# Shaping a minibinder against a GNAT acetyltransferase

The surface this binder covers is a long helix at the start of the target's chain, where hydrophobic and charged side chains lie side by side, together with a neighbouring patch from later in the sequence. The target is a GNAT family acetyltransferase from Succinatimonas, or possibly one domain of it, and the binder has 66 residues in three helices. Every complex here is a computed model, and every outcome is a prediction rather than a measurement.

Target sequence: MGITMEIAHFLYHLKRDRLLLKANIMRAELLPIPGEEKTDNYIFKTASKKEYDEAIKIYHKHCGAGVPWLIKLWNKEFERLCYIVKDEKDKIAGLAFFMFNEAEFDVNIVHELVIVIDESYRGQGLSTKLQRYCVKSLKQSTYAYISTCVGFNDIKALRSCQKAGFYILKQSAKPPSHYLICKLKAL

Starting binder: GLVKLAEELMKVYFKFVKGQTEEIDKKLDKLFEQIEEELKTAPREELEKAVEIFYENYVKKIRGEN

Computed backbone of the complex, before any changes:
């Protein structure tokens, strides 16, 4: 008796993961493939296929295995969702990966799920510069805001986001964090 | 039967995760419908085997018990 419900639960999750992936692909197609920018011997861009293959390894190093449907999303839409910064030696120094949360679908928000600057490149303001590049690039889209979450104790990340134009909108309980947004469009 | 449908669903779903196409989408829609119909009359033994298939493939492989 409970077994039929357990199977229905598996089917529900499979259907939901599929719908979220499809919805994210549709929404990602409305995003720009932005132009490259070179600043202070760093290159800011969205990833090519080869760059994405390197970037996803960095993501896994810092974030673990990740969610399979998100990995598939990024593997399909890296030119629109996967932002990177590279040094003059063509090494990826940092990344910012975007997606669309179901709770945010109705308010035209693109979500910055992760932003990571490799440890050996920290202390140079790269997080803020990458954030600003993402904001500038995403202003070319029809989306109204970027959202991101910053842990309550991560003061450096909070300040970096604020320098890039993010502000605290509310507190999130799961996980406990600040929920920040950055406007892409005037009212 | 239900067991064969569950096995096929997970195979097609892994293809969907790797490379989504409209053909794969249509296959998934049909498999979901067929499984839902089979659930109405499937014997206990098939239900138990199907749970094992979904646990092994969805919980362990898709949801990250890797």
């Amino acid at each position: 008796m409970g077994i039929t419900m357990e199977i229905a639960h598996f089917l529900y999750h499979l259907k939901r993961d599929r719908l979220l992936l499809k919805a994210n692909i549709m929404r990602a197609e409305l995003l720009p493939i932005p132009g490259e920018e070179k600043t202070d011997n760093y290159i800011f861009k969205t990833a090519s296929k080869k760059e994405y293959d390197e970037a996803i390894k960095i993501y896994h190093k810092h974030c673990g295995a990740g969610v399979p449907w998100l990995i598939k999303l990024w593997n399909k839409e890296f030119e629109r969702l996967c932002y990177i910064v590279k040094d003059e030696k063509d090494k990826i120094a940092g990344l910012a990966f975007f997606m669309f949360n179901e709770a945010e679908f109705d308010v035209n928000i693109v979500h910055e799920l992760v932003i990571v600057i490799d440890e050996s490149y920290r202390g140079q303001g790269l997080s803020t510069k990458l954030q600003r590049y993402c904001v500038k690039s995403l202003k070319q889209s029809t989306y109204a805001y970027i959202s991101t979450c910053v842990g309550f104790n991560d003061i450096k990340a909070l300040r970096s986001c604020q320098k890039a134009g993010f502000y605290i909108l509310k507190q999130s309980a799961k996980p406990p964090s600040h929920y920040l947004i950055c406007k892409l469009k005037a009212l | 039967g239900l067991v064969k449908l569950a096995e096929e669903l997970m195979k097609v779903y892994f293809k969907f995760v790797k490379g989504q196409t409209e053909e794969i989408d249509k296959k998934l829609d049909k498999l979901f419908e067929q499984i839902e119909e089979e659930l109405k009359t499937a014997p206990r033994e098939e239900l138990e085997k199907a749970v094992e298939i979904f646990y092994e493939n969805y919980v362990k492989k898709i949801r990250g018990e890797n």

Each variant makes one edit to the best design so far, called the reference, and is compared with it.

## 1. R63W

Predicted affinity rises with R63W, which enters the reference. In the binder's third helix, Arg63 forms a salt bridge with target Asp17, whereas tryptophan finds no steady partner in this model. Elsewhere, binder Val17 comes to rest against target Lys72. The contacts at the edited position do not explain the gain.

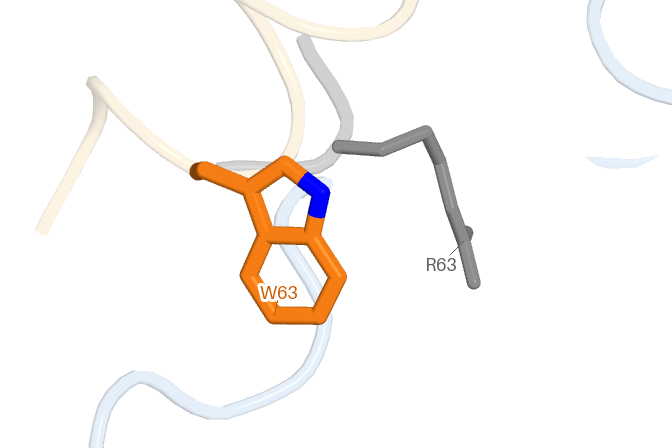
R63W with the old binder overlaid on the new pose, the old side chain gray and the new one orange; target residues, blue in close-ups, are too distant to appear here. Throughout, dashed lines are the polar contacts of just the one model drawn; only those that persist from model to model count as bonds in the text.

## 2. Y58L

Y58L weakens the modelled interaction, so tyrosine stays. Tyr58, on the third helix, lies against target Phe10, His13 and Leu14. Leucine loses His13, and although binder Trp63 picks up target Phe10 and His13, several first-helix contacts disappear. The smaller side chain probably fills this stretch less well than the ring.

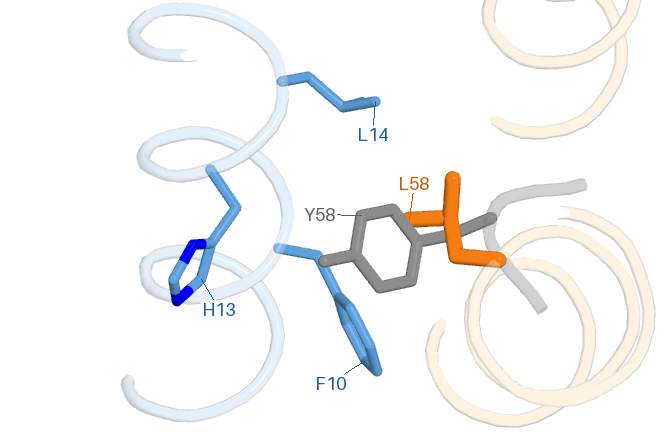
Y58L beside target Phe10, His13 and Leu14.

## 3. L28Y

With L28Y, predicted affinity falls sharply, and the edit is dropped. Leu28 in the second helix rests on target Arg18. Tyrosine keeps that contact and reaches target Leu14, hydrogen bonding to its backbone, but binder Tyr13 loses its own bond to that backbone. The larger ring may crowd its neighbours, at a cost its new contacts cannot repay.

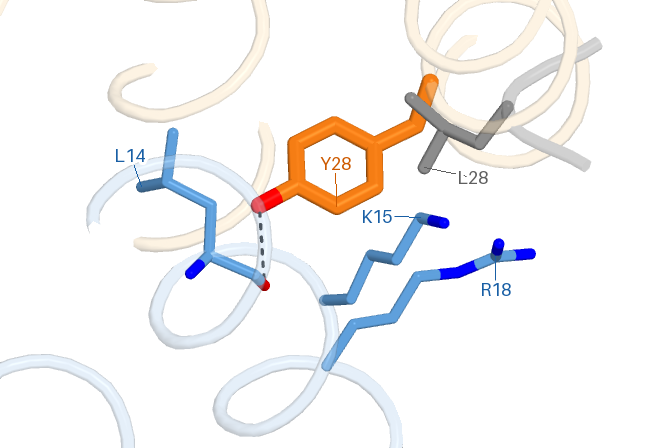
L28Y with target Leu14, Lys15 and Arg18.

## 4. N66L

N66L leaves predicted affinity about the same and is not kept. At the binder's tail, asparagine only grazes target His60 and Ala65, and leucine just brushes target Lys72. A hydrophobic side chain presumably gains little where it buries so little surface.

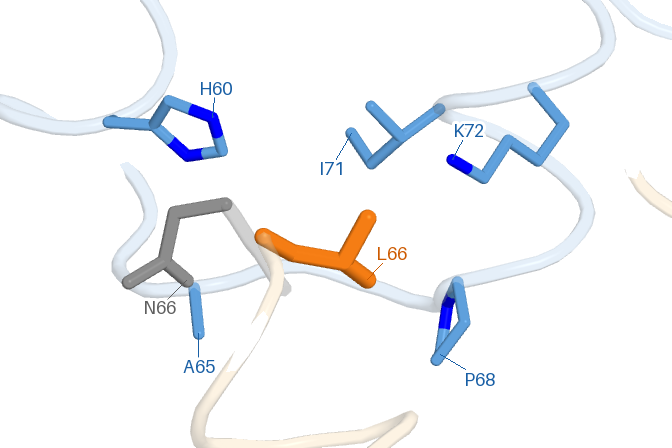
N66L with target His60, Ala65, Pro68, Ile71 and Lys72.

## 5. F32D

The modelled interface deteriorates with F32D, and the reference stands. From the second helix, Phe32 covers target Leu11, Leu14 and Lys15, while aspartate hardly reaches Leu11 and Lys15. An acid near a lysine might look attractive, but no salt bridge appears, and the lost hydrophobic packing is the likely cost.

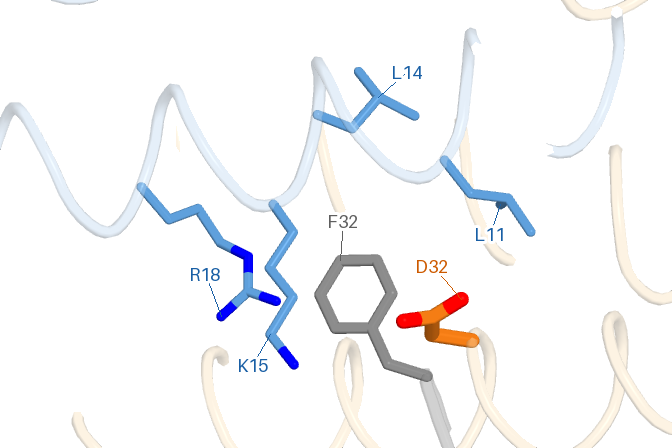
F32D alongside target Leu11, Leu14, Lys15 and Arg18.

## 6. M10F

M10F makes the modelled interaction stronger and is carried forward. At this first-helix position, methionine and phenylalanine both touch target Leu14. Binder Leu39 gains contact with target Thr4 and binder Val51 with target Glu6, although the losses include the hydrogen bond from binder Tyr13. The larger, stiffer ring may fill the space beside target Leu14 more snugly.

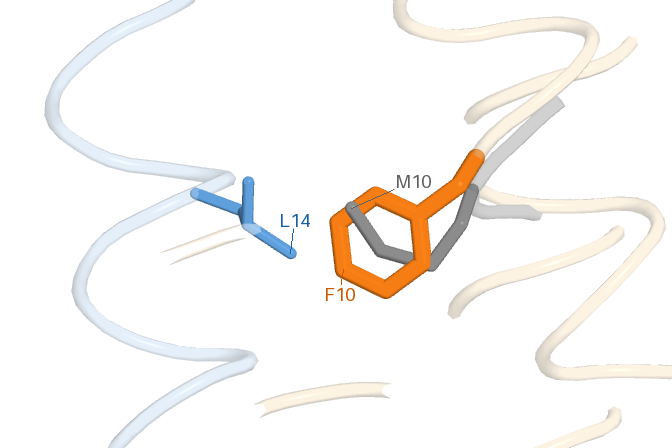
M10F next to target Leu14.

## 7. E48K

Predicted affinity is essentially unchanged by E48K, so glutamate remains. Either side chain at this third-helix position only skims target Ile3. With no charged target partner in contact, reversing the charge seems to matter little.

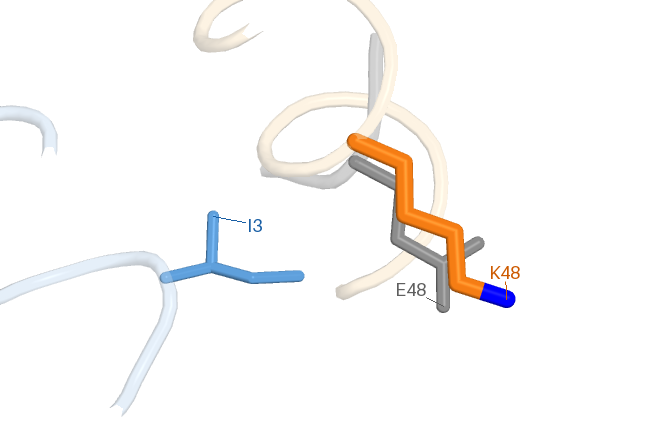
E48K near target Ile3.

## 8. W63Y

W63Y lowers predicted affinity and is set aside. In the current reference, binder Trp63 lies against target Val67 and Pro68. Tyrosine gives up both for a hydrogen bond to target Asp17. The trade suggests that covering the nonpolar patch is worth more than a polar bond, which must compete with water.

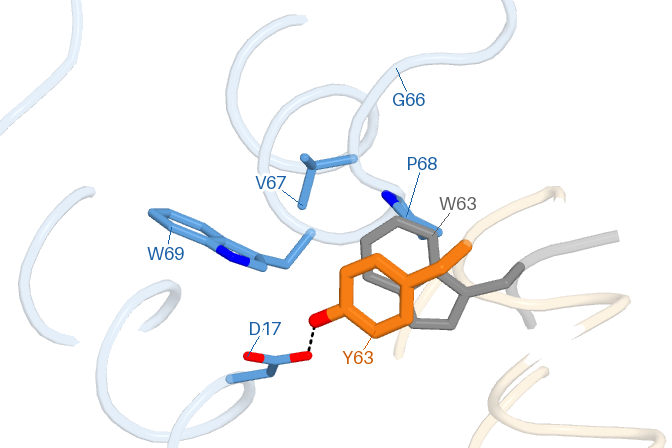
W63Y with target Asp17, Gly66, Val67, Pro68 and Trp69.

## 9. V17L

The modelled interface improves with V17L, and this variant becomes the reference. Val17 on the first helix touches target Lys72 and makes a backbone hydrogen bond to it, whereas leucine only brushes target Leu21 and Lys72. However, binder Tyr13 regains its bond to the backbone of target Leu14, and binder Gln20 meets target Ile25. The benefit may be indirect, through a small change in how the helix sits.

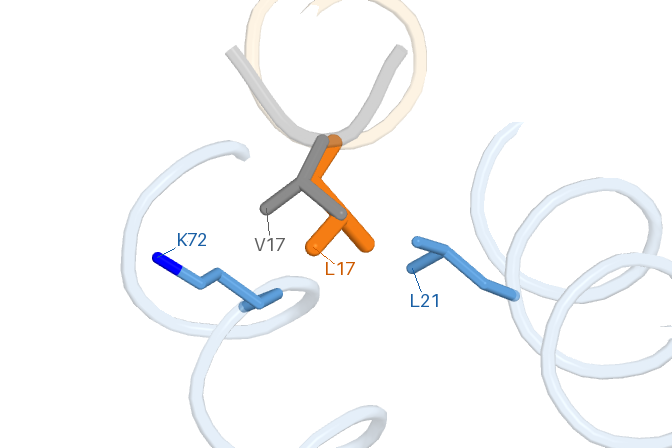
V17L beside target Leu21 and Lys72.

## 10. F16Q

With F16Q the modelled interaction gets weaker, so phenylalanine is retained. Phe16 on the first helix spans target Arg18, Leu21 and Lys22, while glutamine scarcely reaches Arg18. Arginine and lysine have long hydrocarbon stems beneath their charged tips, and together with the leucine these probably suit a ring better than a polar amide.

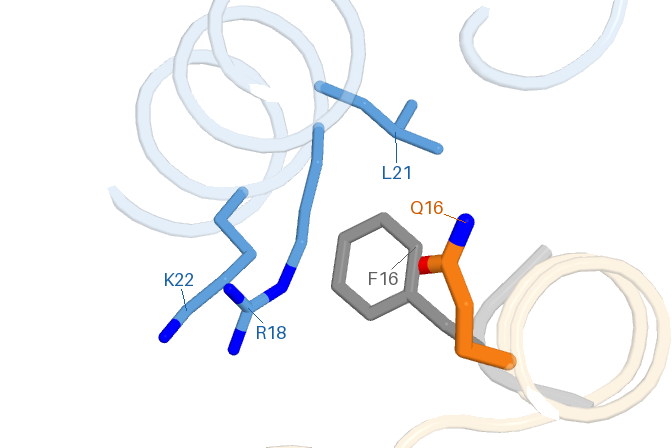
F16Q with target Arg18, Leu21 and Lys22.

## 11. V51E

V51E holds predicted affinity roughly level and is not adopted. Val51 in the third helix contacts target Ile3, Glu6 and Ile7. Glutamate still touches the isoleucines but brings its negative charge close to Glu6. The retained packing may be why the possible repulsion is tolerated.

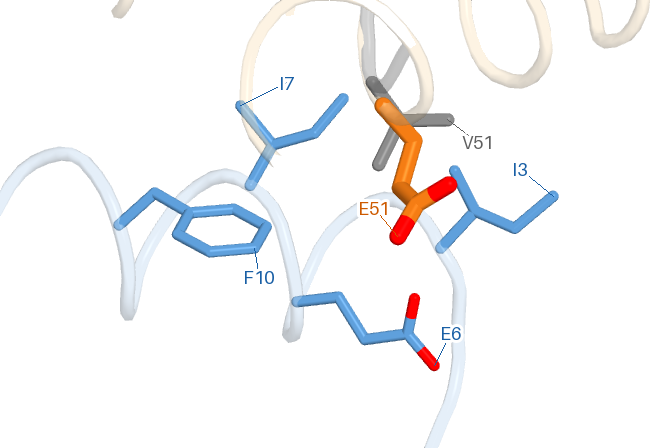
V51E among target Ile3, Glu6, Ile7 and Phe10.

## 12. W63M

Predicted affinity falls with W63M, leaving tryptophan in place. Where binder Trp63 covers target Val67 and Pro68, methionine reaches only Pro68, and binder Gln20 also slips off target Ile25. Hydrophobicity alone appears insufficient here, and the breadth of the tryptophan ring may matter.

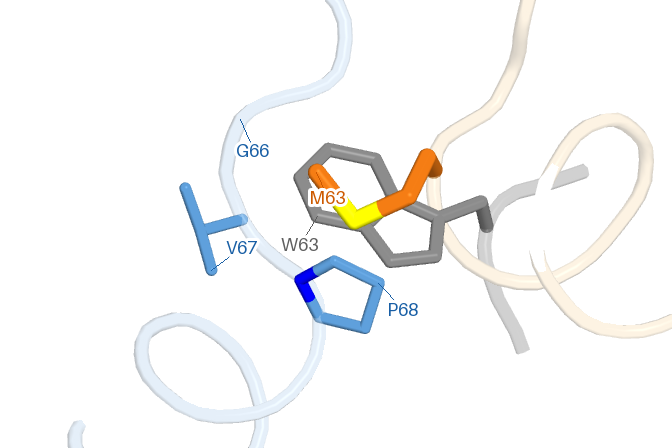
W63M near target Gly66, Val67 and Pro68.

## 13. F16G

F16G makes the modelled interaction much weaker and is discarded. Binder Phe16's packing across target Arg18, Leu21 and Lys22 shrinks to a faint touch on Arg18. In the second helix, Asp25 loses its backbone hydrogen bond to that arginine, and Asp29 its salt bridge. The ring may help position target Arg18 for these partners, and glycine may also loosen the binder's helix, which would explain a larger loss than with glutamine.

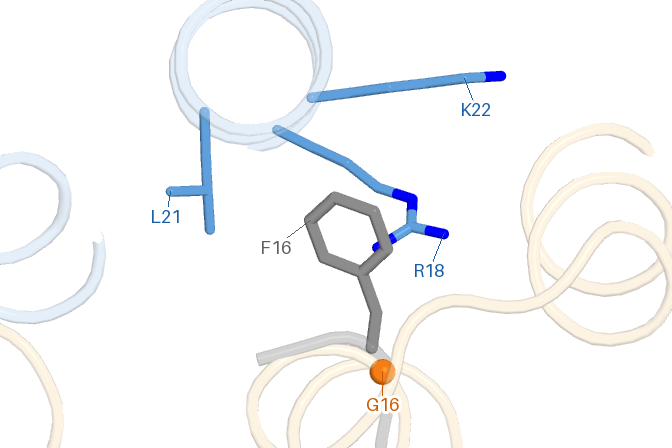
F16G alongside target Arg18, Leu21 and Lys22.

## 14. L47I

The modelled interface is about as good with L47I as without, and leucine stays. Leu47 on the third helix touches target Ile3. Isoleucine adds target Thr4, and binder Glu48 settles against Ile3. These extra contacts at the edge of the site apparently add little.

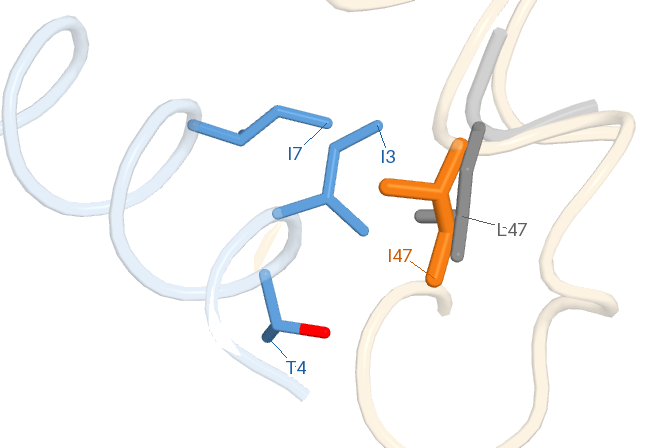
L47I with target Ile3, Thr4 and Ile7.

## 15. F32N

F32N reduces predicted affinity, so the reference is unchanged. Binder Phe32 reaches target Leu11, Leu14 and Lys15, but asparagine keeps only Leu11. The salt bridge from binder Glu36 to target Lys15 also goes. Since neutral asparagine and charged aspartate both fare worse, the missing ring is a likelier cause than charge alone.

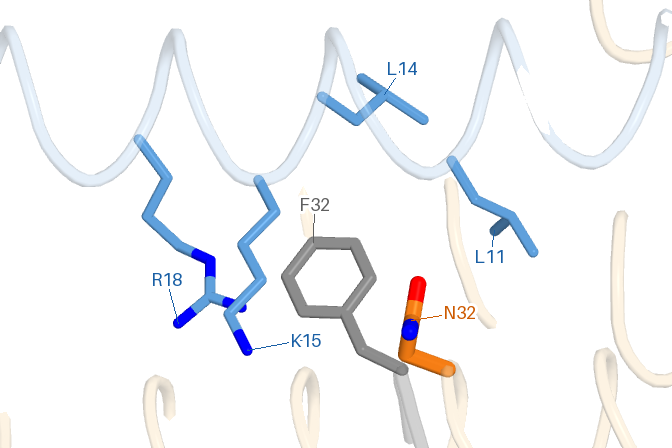
F32N beside target Leu11, Leu14, Lys15 and Arg18.

## 16. F10G

The modelled interface deteriorates severely with F10G, which is not kept. The binder's Phe10 leans on target Leu14, while glycine makes no lasting target contact. The effect spreads to the third helix, where Phe54 loses target Leu14 and Val59 loses the target's own Phe10. The ring plausibly braces the binder's helices as well as touching the target.

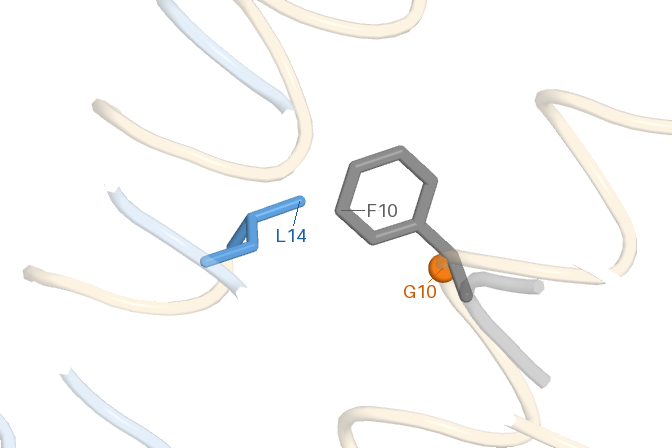
F10G in the binder, next to target Leu14.

## 17. W63R

W63R, a return to the starting residue, weakens the modelled interaction, and tryptophan stays. Binder Trp63 rests on target Val67 and Pro68, but arginine only grazes Pro68 and does not recover its original salt bridge. Binder Tyr58 also loses its hydrogen bond to target Asp17. Again, a broad ring seems the better match for this patch.

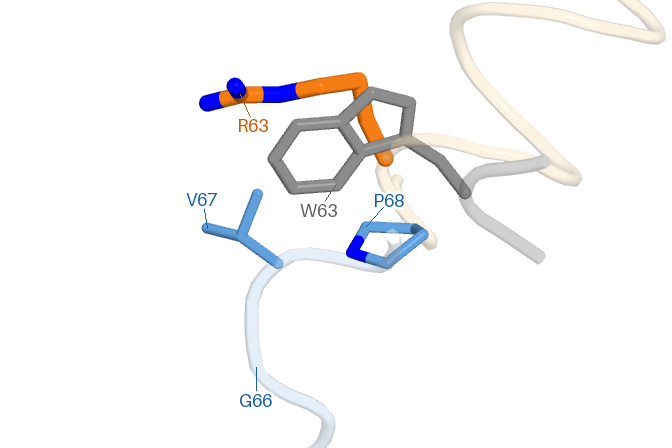
W63R with target Gly66, Val67 and Pro68.

## The resulting design

The best design carries R63W+M10F+V17L, and its predicted affinity is far higher than that of the starting binder. Its interface is modelled with confidence, though whether it really binds is unknown.

Final binder: GLVKLAEELFKVYFKFLKGQTEEIDKKLDKLFEQIEEELKTAPREELEKAVEIFYENYVKKIWGEN

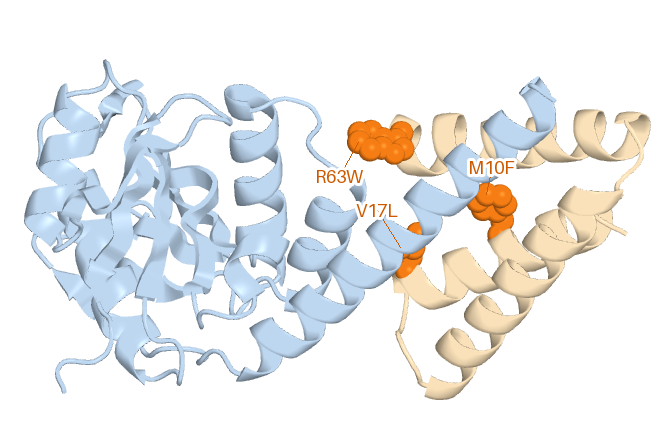
The whole final complex, with the target pale blue, the binder pale orange and the side chains changed by R63W+M10F+V17L as orange spheres.

## What this target wants from a binder

The predictions favor large aromatic side chains along the target's opening helix. Target Leu14 is the hub, surrounded by binder Phe10, Tyr13, Phe32, Phe54 and Tyr58. Among the residues tried, phenylalanine does best at binder positions 10 and 32, and tyrosine at 58. Binder position 16 likewise prefers phenylalanine across target Arg18, Leu21 and Lys22, and position 63 prefers tryptophan against target Val67 and Pro68. Leucine is favored over valine at binder position 17, perhaps indirectly.

Beside this packing, binder Asp25 pairs with target Arg18 and Lys22, binder Asp29 with Arg18, and binder Glu36 with target Lys15. Acids look well suited there, although no variant tests them. The edits at binder positions 47, 48, 51 and 66 make little predicted difference.

The models argue against replacing the interface rings with smaller or polar side chains, above all glycine at binder positions 10 and 16. They also caution against adding bulk everywhere: at binder position 28, the predictions strongly favor leucine over tyrosine, even though tyrosine offers a new hydrogen bond.